Side-chain preferences of a minibinder against an Xcc1710-like protein

The starting design is a 73-residue minibinder modelled along the edge of a β-strand in its target, an Xcc1710-like domain-containing protein from Coxiellaceae. All structures and binding effects described here are predictions from computer-built interfaces, not measurements.

Target sequence: MLLTENIGVGNYRIQSYDSKSVLINETLYTSSVVVFPSVLIENWGPKSLEDIKIRHFRSIFSLNPETIILGTGRKFSFLDPEKLELLLQQKIGIECMDTGAACRTYSALNSQGRRVAAALII

Starting binder sequence: DERARRILRRVARELRRRPALEVELGPRKLVVRDRRTPRAYIIVPDGDGVVVQTYLVDPEGYMRLLEEDDVPL

Co-folded model of the target and the binder:
Amino acid sequence: MLLTENIGVGNYRIQSYDSKSVLINETLYTSSVVVFPSVLIENWGPKSLEDIKIRHFRSIFSLNPETIILGTGRKFSFLDPEKLELLLQQKIGIECMDTGAACRTYSALNSQGRRVAAALII
Amino acid sequence: DERARRILRRVARELRRRPALEVELGPRKLVVRDRRTPRAYIIVPDGDGVVVQTYLVDPEGYMRLLEEDDVPL
Repeated sequence: MLLTENIGVGNYRIQSYDSKSVLINETLYTSSVVVFPSVLIENWGPKSLEDIKIRHFRSIFSLNPETIILGTGRKFSFLDPEKLELLLQQKIGIECMDTGAACRTYSALNSQGRRVAAALII
Repeated sequence: DERARRILRRVARELRRRPALEVELGPRKLVVRDRRTPRAYIIVPDGDGVVVQTYLVDPEGYMRLLEEDDVPL
């Protein structure tokens, strides 16, 4: 990014997760949310992995993350292989895991300065 | 990709005519900051047009997505 102080320099941190909510920078979110270091998308849309469509990733791809960490909900579920294949055409890696694991993975990578996006189904 | 870059350069040129806008042209997107409002925009090519993603920027530099619009050219 060319001028970070002109667009965003914040760092959203995931502080806790219980299967119904995620605490991000001292605010509770009870619906699916995307977390990137300087960007939050709180009206992400999908309520379950089955609800995911390619269009839900448009704004995430625009952030050009190193990788996308997809939290699939309380329990791990496989993303439809056809959808995964289409998403991978953007040449940005996608790692699927349950949402709790996604929160912990985001926290670890974010603390290392990595530009990852956590797309969390809640 | 060459068509997408041409679209972005065209849009950037139009936006740079507005002195309140700070426009940064990247290889796959424009990043635009409006000096008059707490808003920023990410603009990406989509077919023959663009998608404009509007963000609210707080004083500490945190961004929240407000809306996403398809804009034909």

The binder's fifth strand pairs with the target backbone, binder Gly61 meeting target Val9 and Gly10, and binder Met63 and Leu65 meeting the stretch from Ser38 to Leu40. Binder Val31 and Tyr55 rest on target Ile7 and Val39, respectively. Salt bridges link binder Arg64 to target Glu42, and binder Glu68 and Asp70 to target Arg58. Mutations are made in the binder, and each mutant is compared with its parent sequence, the best design up to that point.

The first mutant combines Tyr62→Ser and Asp70→Glu. Tyr62 lies against target Gly10, Asn11 and Tyr12 and hydrogen-bonds to the Asn11 backbone, while Asp70 pairs with target Arg58. For this variant, binding probably deteriorates. Glu70 keeps the salt bridge, and Ser62 bonds to target Val9 but packs only against Tyr12. Reduced coverage of this loop may be responsible, although the two mutations cannot be separated.

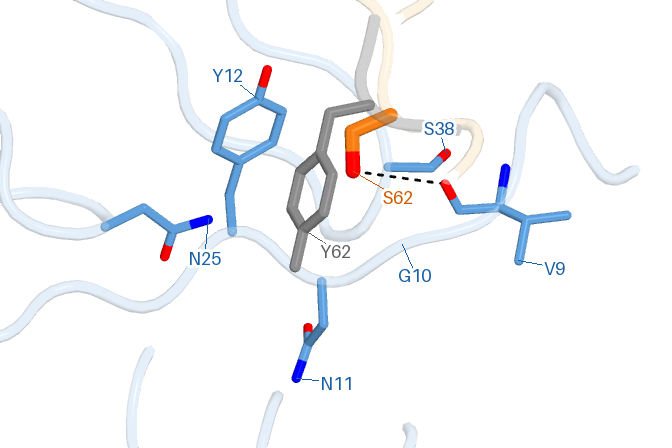
Tyr62→Ser beside target Gly10, Asn11 and Tyr12, with the old side chain in gray, the new one in orange and target residues in blue. In every panel, a dashed line is a polar contact in that particular model; some don't hold up in repeat predictions, and the text doesn't count them.

Glu24→Leu replaces a first-strand residue that only grazes target Met1 and Leu3. In silico, it should lower affinity sharply. The mutant has no reliable placement on the target, which such marginal contacts do not explain.

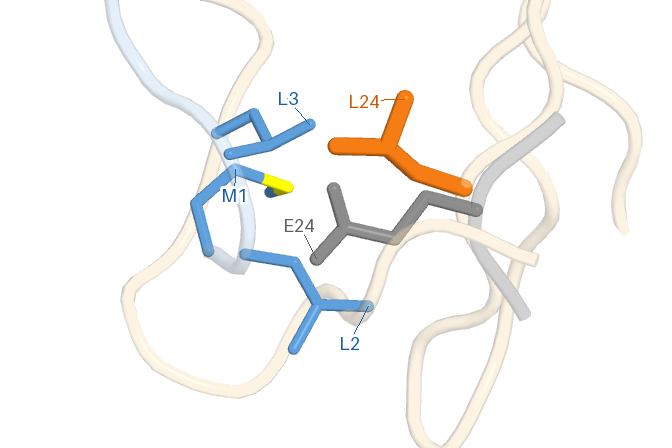
Glu24→Leu, overlaid on the parent's pose, near target Met1, Leu2 and Leu3.

Glu60→Gln and Met63→Thr come together. Glu60 brushes target Val9 and Gly10, while Met63 packs against target Ile7, Gly8 and Val39 and makes backbone bonds to Tyr12, Ser38 and Leu40. This variant looks like a better binder in prediction, and it becomes the parent sequence. Gln60 remains peripheral. Thr63 keeps the backbone bonds and the Ile7 contact and adds a hydrogen bond to the Ser38 backbone, while binder Lys29 newly engages target Glu5 and Asn64. These added bonds may help, but neither mutation can be credited alone.

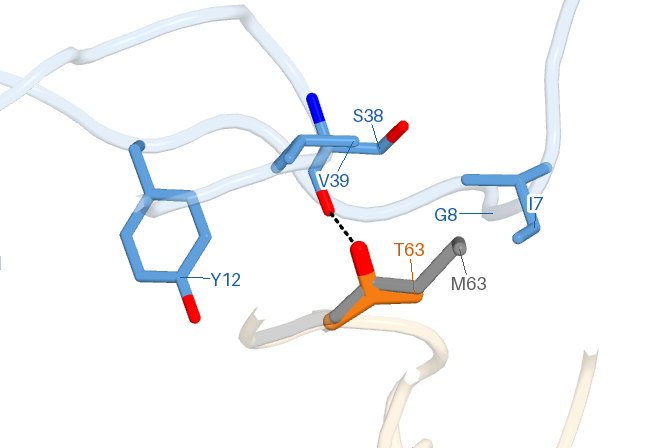
Met63→Thr among target Ile7, Ser38 and Val39.

The next mutant carries Arg28→Val and Arg64→Leu. In the parent sequence, Arg28 only skims target Asn64, whereas Arg64 lies across target Leu40 and Glu42 and pairs with the latter's charge. Predicted binding deteriorates markedly. Val28 makes no lasting contact, and Leu64 keeps the packing but cannot form the salt bridge. That loss is a plausible cause, though a contribution from position 28 is not excluded.

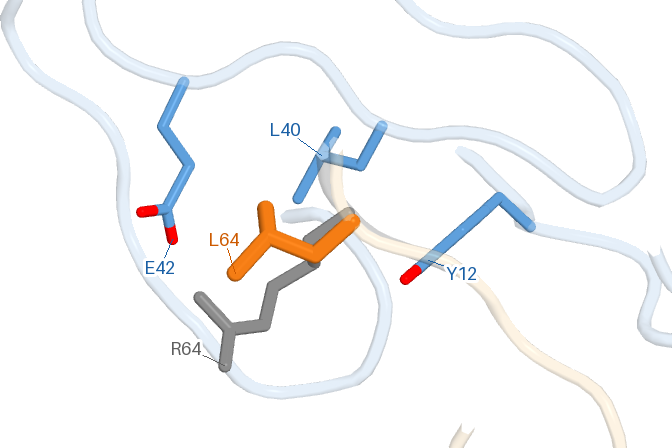
Arg64→Leu beside target Leu40 and Glu42.

Arg33→Tyr alters a second-strand residue with no persistent target contact. In silico, it should greatly reduce affinity. The complex becomes uncertain, for reasons the contacts do not reveal.

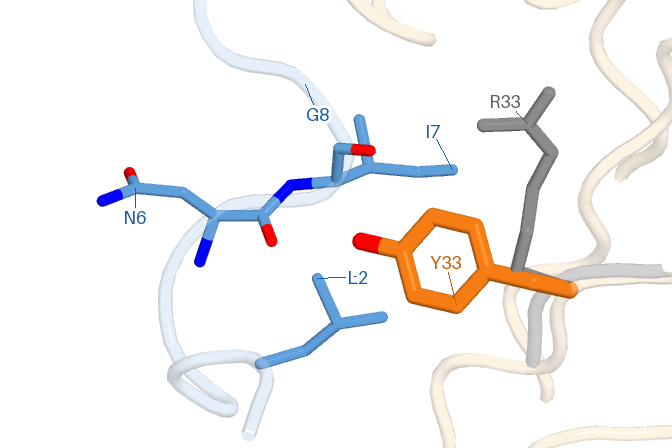
Arg33→Tyr, overlaid on the parent's pose, near target Asn6, Ile7 and Gly8.

Thr63→Gly removes the side chain that touches target Ile7 and bonds to the Ser38 backbone. The modelled variant looks like neither a better nor a worse binder, and the parent sequence is kept. Gly63 retains the backbone bonds to target Tyr12, Ser38 and Leu40. The main chain therefore seems to do most of the work here, and threonine's extra hydrogen bond appears dispensable.

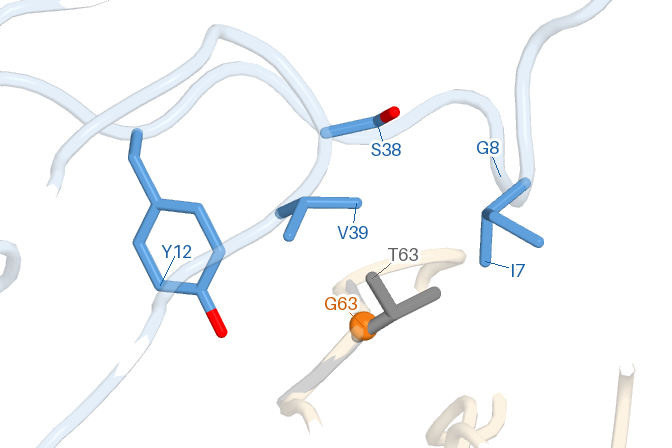
Thr63→Gly among target Ile7, Tyr12 and Ser38.

Tyr62→Phe takes the hydroxyl from the residue that covers target Gly10 to Tyr12 and bonds to the Asn11 backbone. For this variant, binding probably deteriorates severely. Phe62 covers the same residues without the hydrogen bond, and binder Lys29 loses its bond to target Asn64. A bulky ring may suit this polar loop only when a hydroxyl anchors it.

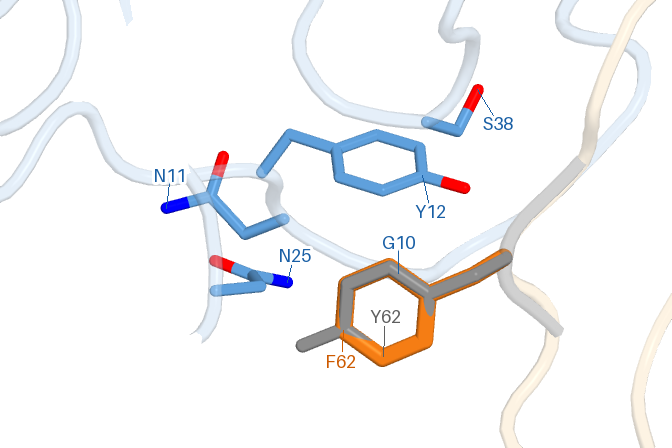
Tyr62→Phe against target Gly10, Asn11 and Tyr12.

Lys29→His changes a loop residue that hydrogen-bonds to target Asn64 and to the backbones of Glu5 and Ser62. In silico, it should lower affinity substantially. No dependable binding arrangement emerges. Histidine is shorter, stiffer and usually uncharged, so it presumably cannot bridge these separate parts of the target as lysine does.

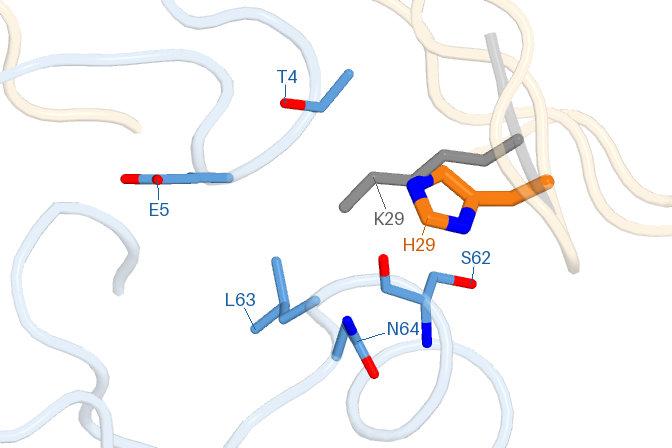
Lys29→His near target Glu5, Ser62 and Asn64.

Asp46→Pro affects a third-strand residue at the fringe of target Arg58. The variant looks like a much worse binder in the model. Pro46 has no stable target contact, and although binder Arg33 gains a bond to the backbone of target Asn6, Lys29 loses its bond to target Asn64. Proline may distort the strand, and it also removes a negative charge near the arginine.

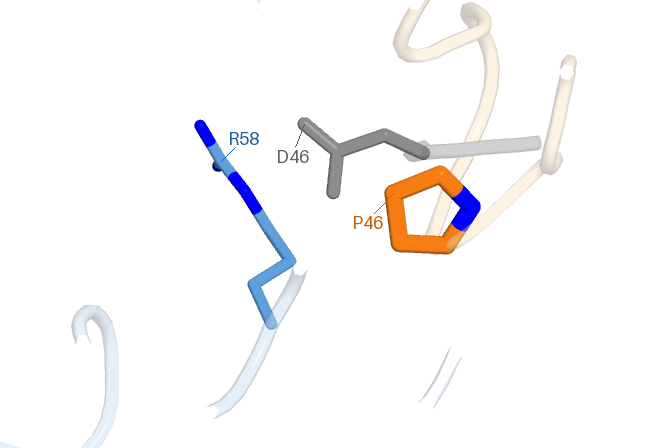
Asp46→Pro near target Arg58.

Glu68→Arg reverses the charge of a residue that lies against target Arg58 and forms a salt bridge with it. Binding probably deteriorates greatly, and the mutant cannot be placed with confidence. The likely reason is that repulsion between arginines replaces an attractive pair.

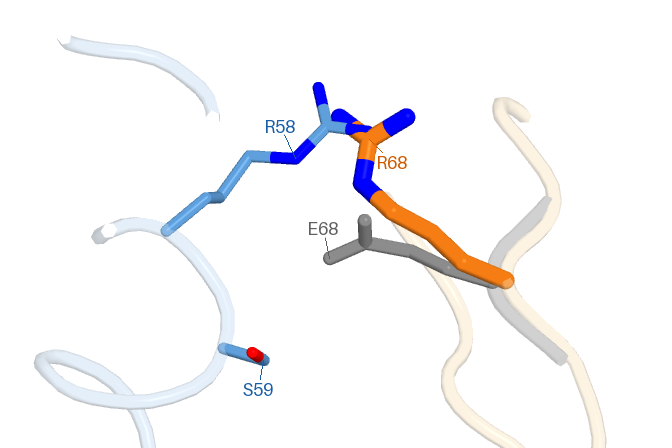
Glu68→Arg, overlaid on the parent's pose, beside target Arg58 and Ser59.

Tyr55→Leu replaces a fourth-strand ring that rests on target Ile7 and Val39. In silico, it should cause a large fall in affinity. The binder's position is no longer well defined. Leucine is hydrophobic too, but may lack the reach and flat surface needed to cover both residues.

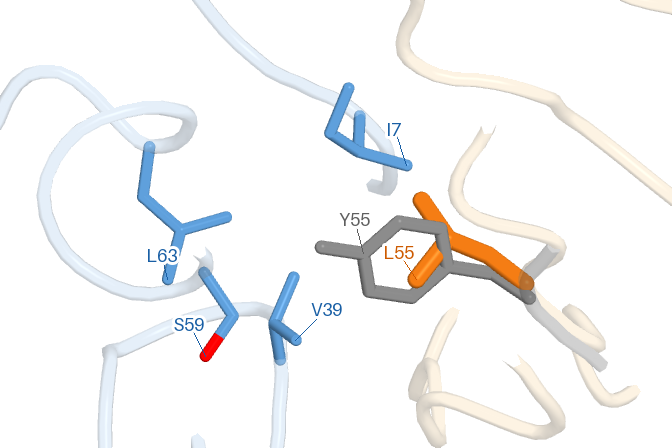
Tyr55→Leu near target Ile7 and Val39.

Tyr62→Leu exchanges the ring that lies on target Gly10 to Tyr12, along with its bond to Asn11, for an aliphatic group. This variant looks like a better binder in prediction, and it becomes the parent sequence. Leu62 keeps the loop packing and also reaches target Ser38, although the Asn11 bond and the bond from binder Gly61 to target Gly10 disappear. Since phenylalanine also lacks the hydroxyl yet fares poorly, leucine's advantage probably lies in a shape that fits between the loop and Ser38.

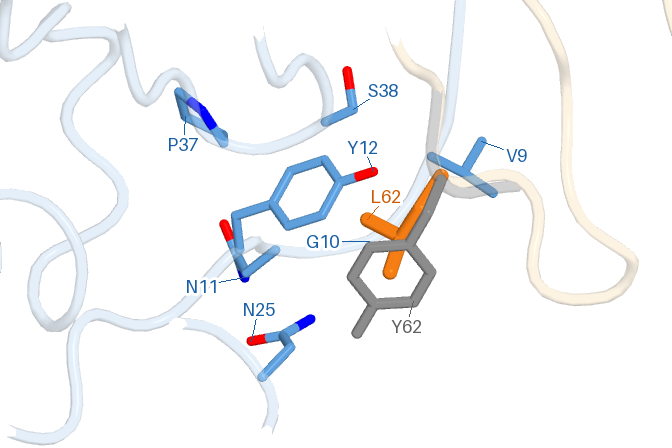
Tyr62→Leu among target Gly10, Asn11, Tyr12 and Ser38.

Arg28→Asn is combined with Arg64→Ala. Arg28 has only a glancing contact with target Asn64, while Arg64 touches target Leu40 and pairs with Glu42. For this variant, binding probably deteriorates sharply, and no convincing complex is obtained. Both mutants lacking this salt bridge fare badly, which suggests that it matters, but both also lack Arg28.

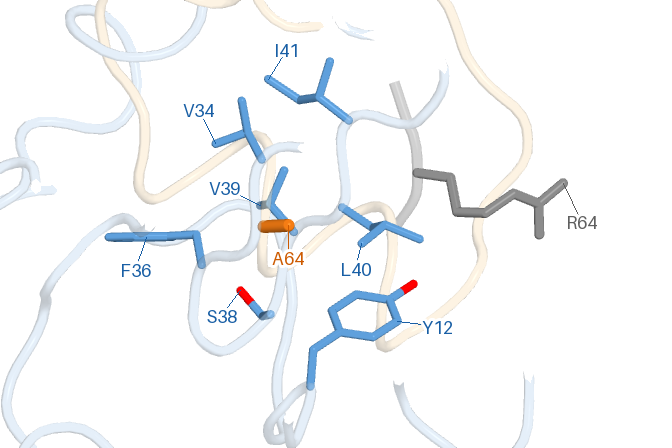
Arg64→Ala, overlaid on the parent's pose, near target Tyr12, Leu40 and Ile41.

Val31→Gln and Thr63→Ala alter two residues that touch target Ile7, with Thr63 also bonding to Tyr12, Ser38 and Leu40. In silico, the pair should lower affinity considerably. The docking becomes unreliable. Because position 63 tolerated glycine, suspicion falls on the polar glutamine beside hydrophobic Ile7, though neither mutation is tested alone.

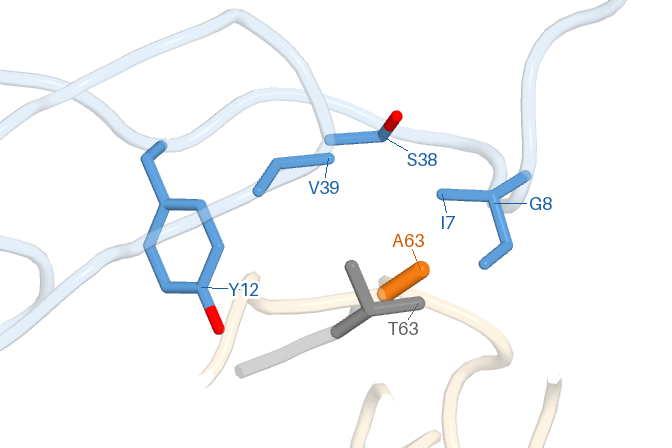
Thr63→Ala, overlaid on the parent's pose, near target Ile7, Ser38 and Val39.

Leu62→Pro changes the residue lodged against target Gly10, Asn11, Tyr12 and Ser38. The modelled variant looks like a far worse binder, with no trustworthy pose. Proline restricts the backbone and may disrupt the strand pairing made by its neighbours, Gly61 and Thr63.

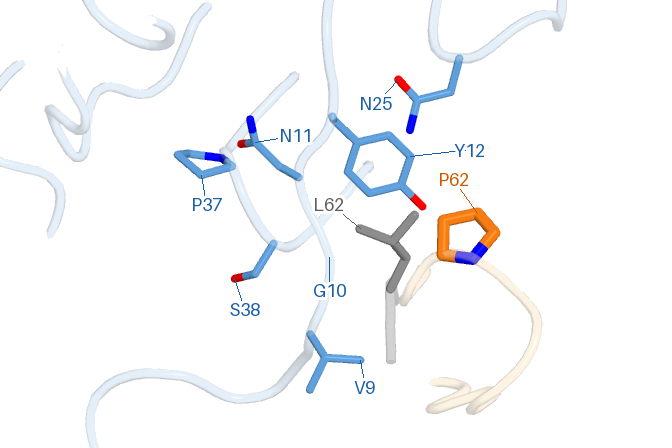
Leu62→Pro near target Gly10, Asn11, Tyr12 and Ser38.

Leu62→Ile substitutes an isomer at the same site between the target loop and Ser38. For this variant, binding probably deteriorates steeply, and the arrangement of the complex is left in doubt. Isoleucine branches closer to the backbone, so the site appears to select for shape as well as hydrophobicity.

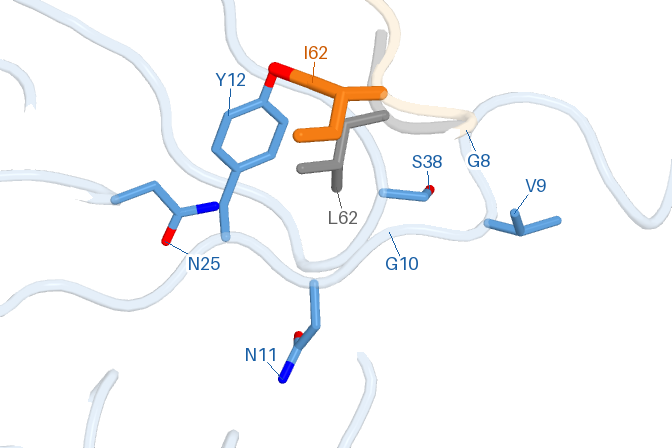
Leu62→Ile near target Gly10, Asn11, Tyr12 and Ser38.

Ala40→Trp enlarges a third-strand residue that touches target Ile7. In silico, it should lower affinity by a wide margin. Trp40 reaches target Leu3 as well as Ile7, and gains elsewhere include a salt bridge from binder Asp46 to target Arg58, but binder Lys29 loses its hold on target Glu5 and Asn64. The large ring may shift the interface at a cost the new contacts do not repay.

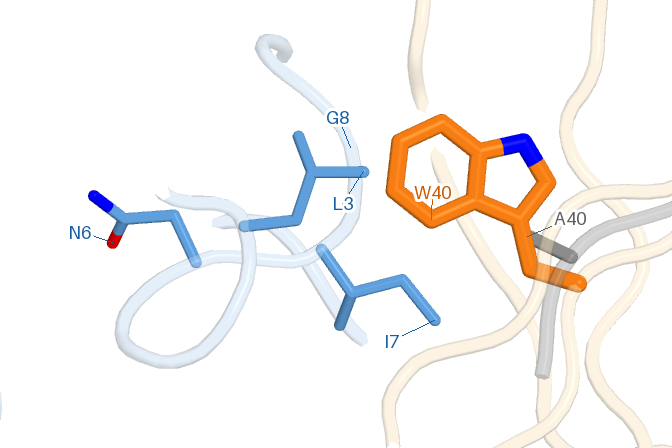
Ala40→Trp beside target Leu3 and Ile7.

The best design overall carries Glu60→Gln, Tyr62→Leu and Met63→Thr. It is predicted to bind far better than the starting design, with a confidently modelled interface.

Final binder sequence: DERARRILRRVARELRRRPALEVELGPRKLVVRDRRTPRAYIIVPDGDGVVVQTYLVDPQGLTRLLEEDDVPL

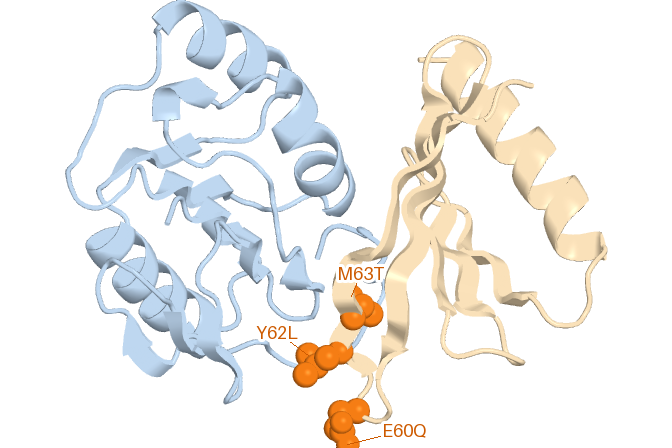
The final complex, with the target in pale blue, the binder in pale orange and the side chains that differ from the start as orange spheres.

The predictions favor a binder whose edge strand, at positions 61 to 65, pairs with the backbone of target Val9, Tyr12, Ser38 and Leu40. Leucine is preferred at binder position 62, where phenylalanine, isoleucine and proline should be avoided, while position 63 can be small, threonine and glycine performing alike. The hydrophobic patch at target Ile7 and Val39 favors the ring of binder Tyr55, a compact residue at position 40 and probably a nonpolar one at position 31.

Around this core, the models favor binder Lys29 reaching target Glu5, Ser62 and Asn64, an acidic residue at position 68 facing target Arg58 alongside Asp70, and probably Arg64 facing target Glu42. They disfavor a positive charge at position 68, proline at position 46 and the hydrophobic replacements tried at Glu24 and Arg33, even though these last three positions have little or no contact with the target.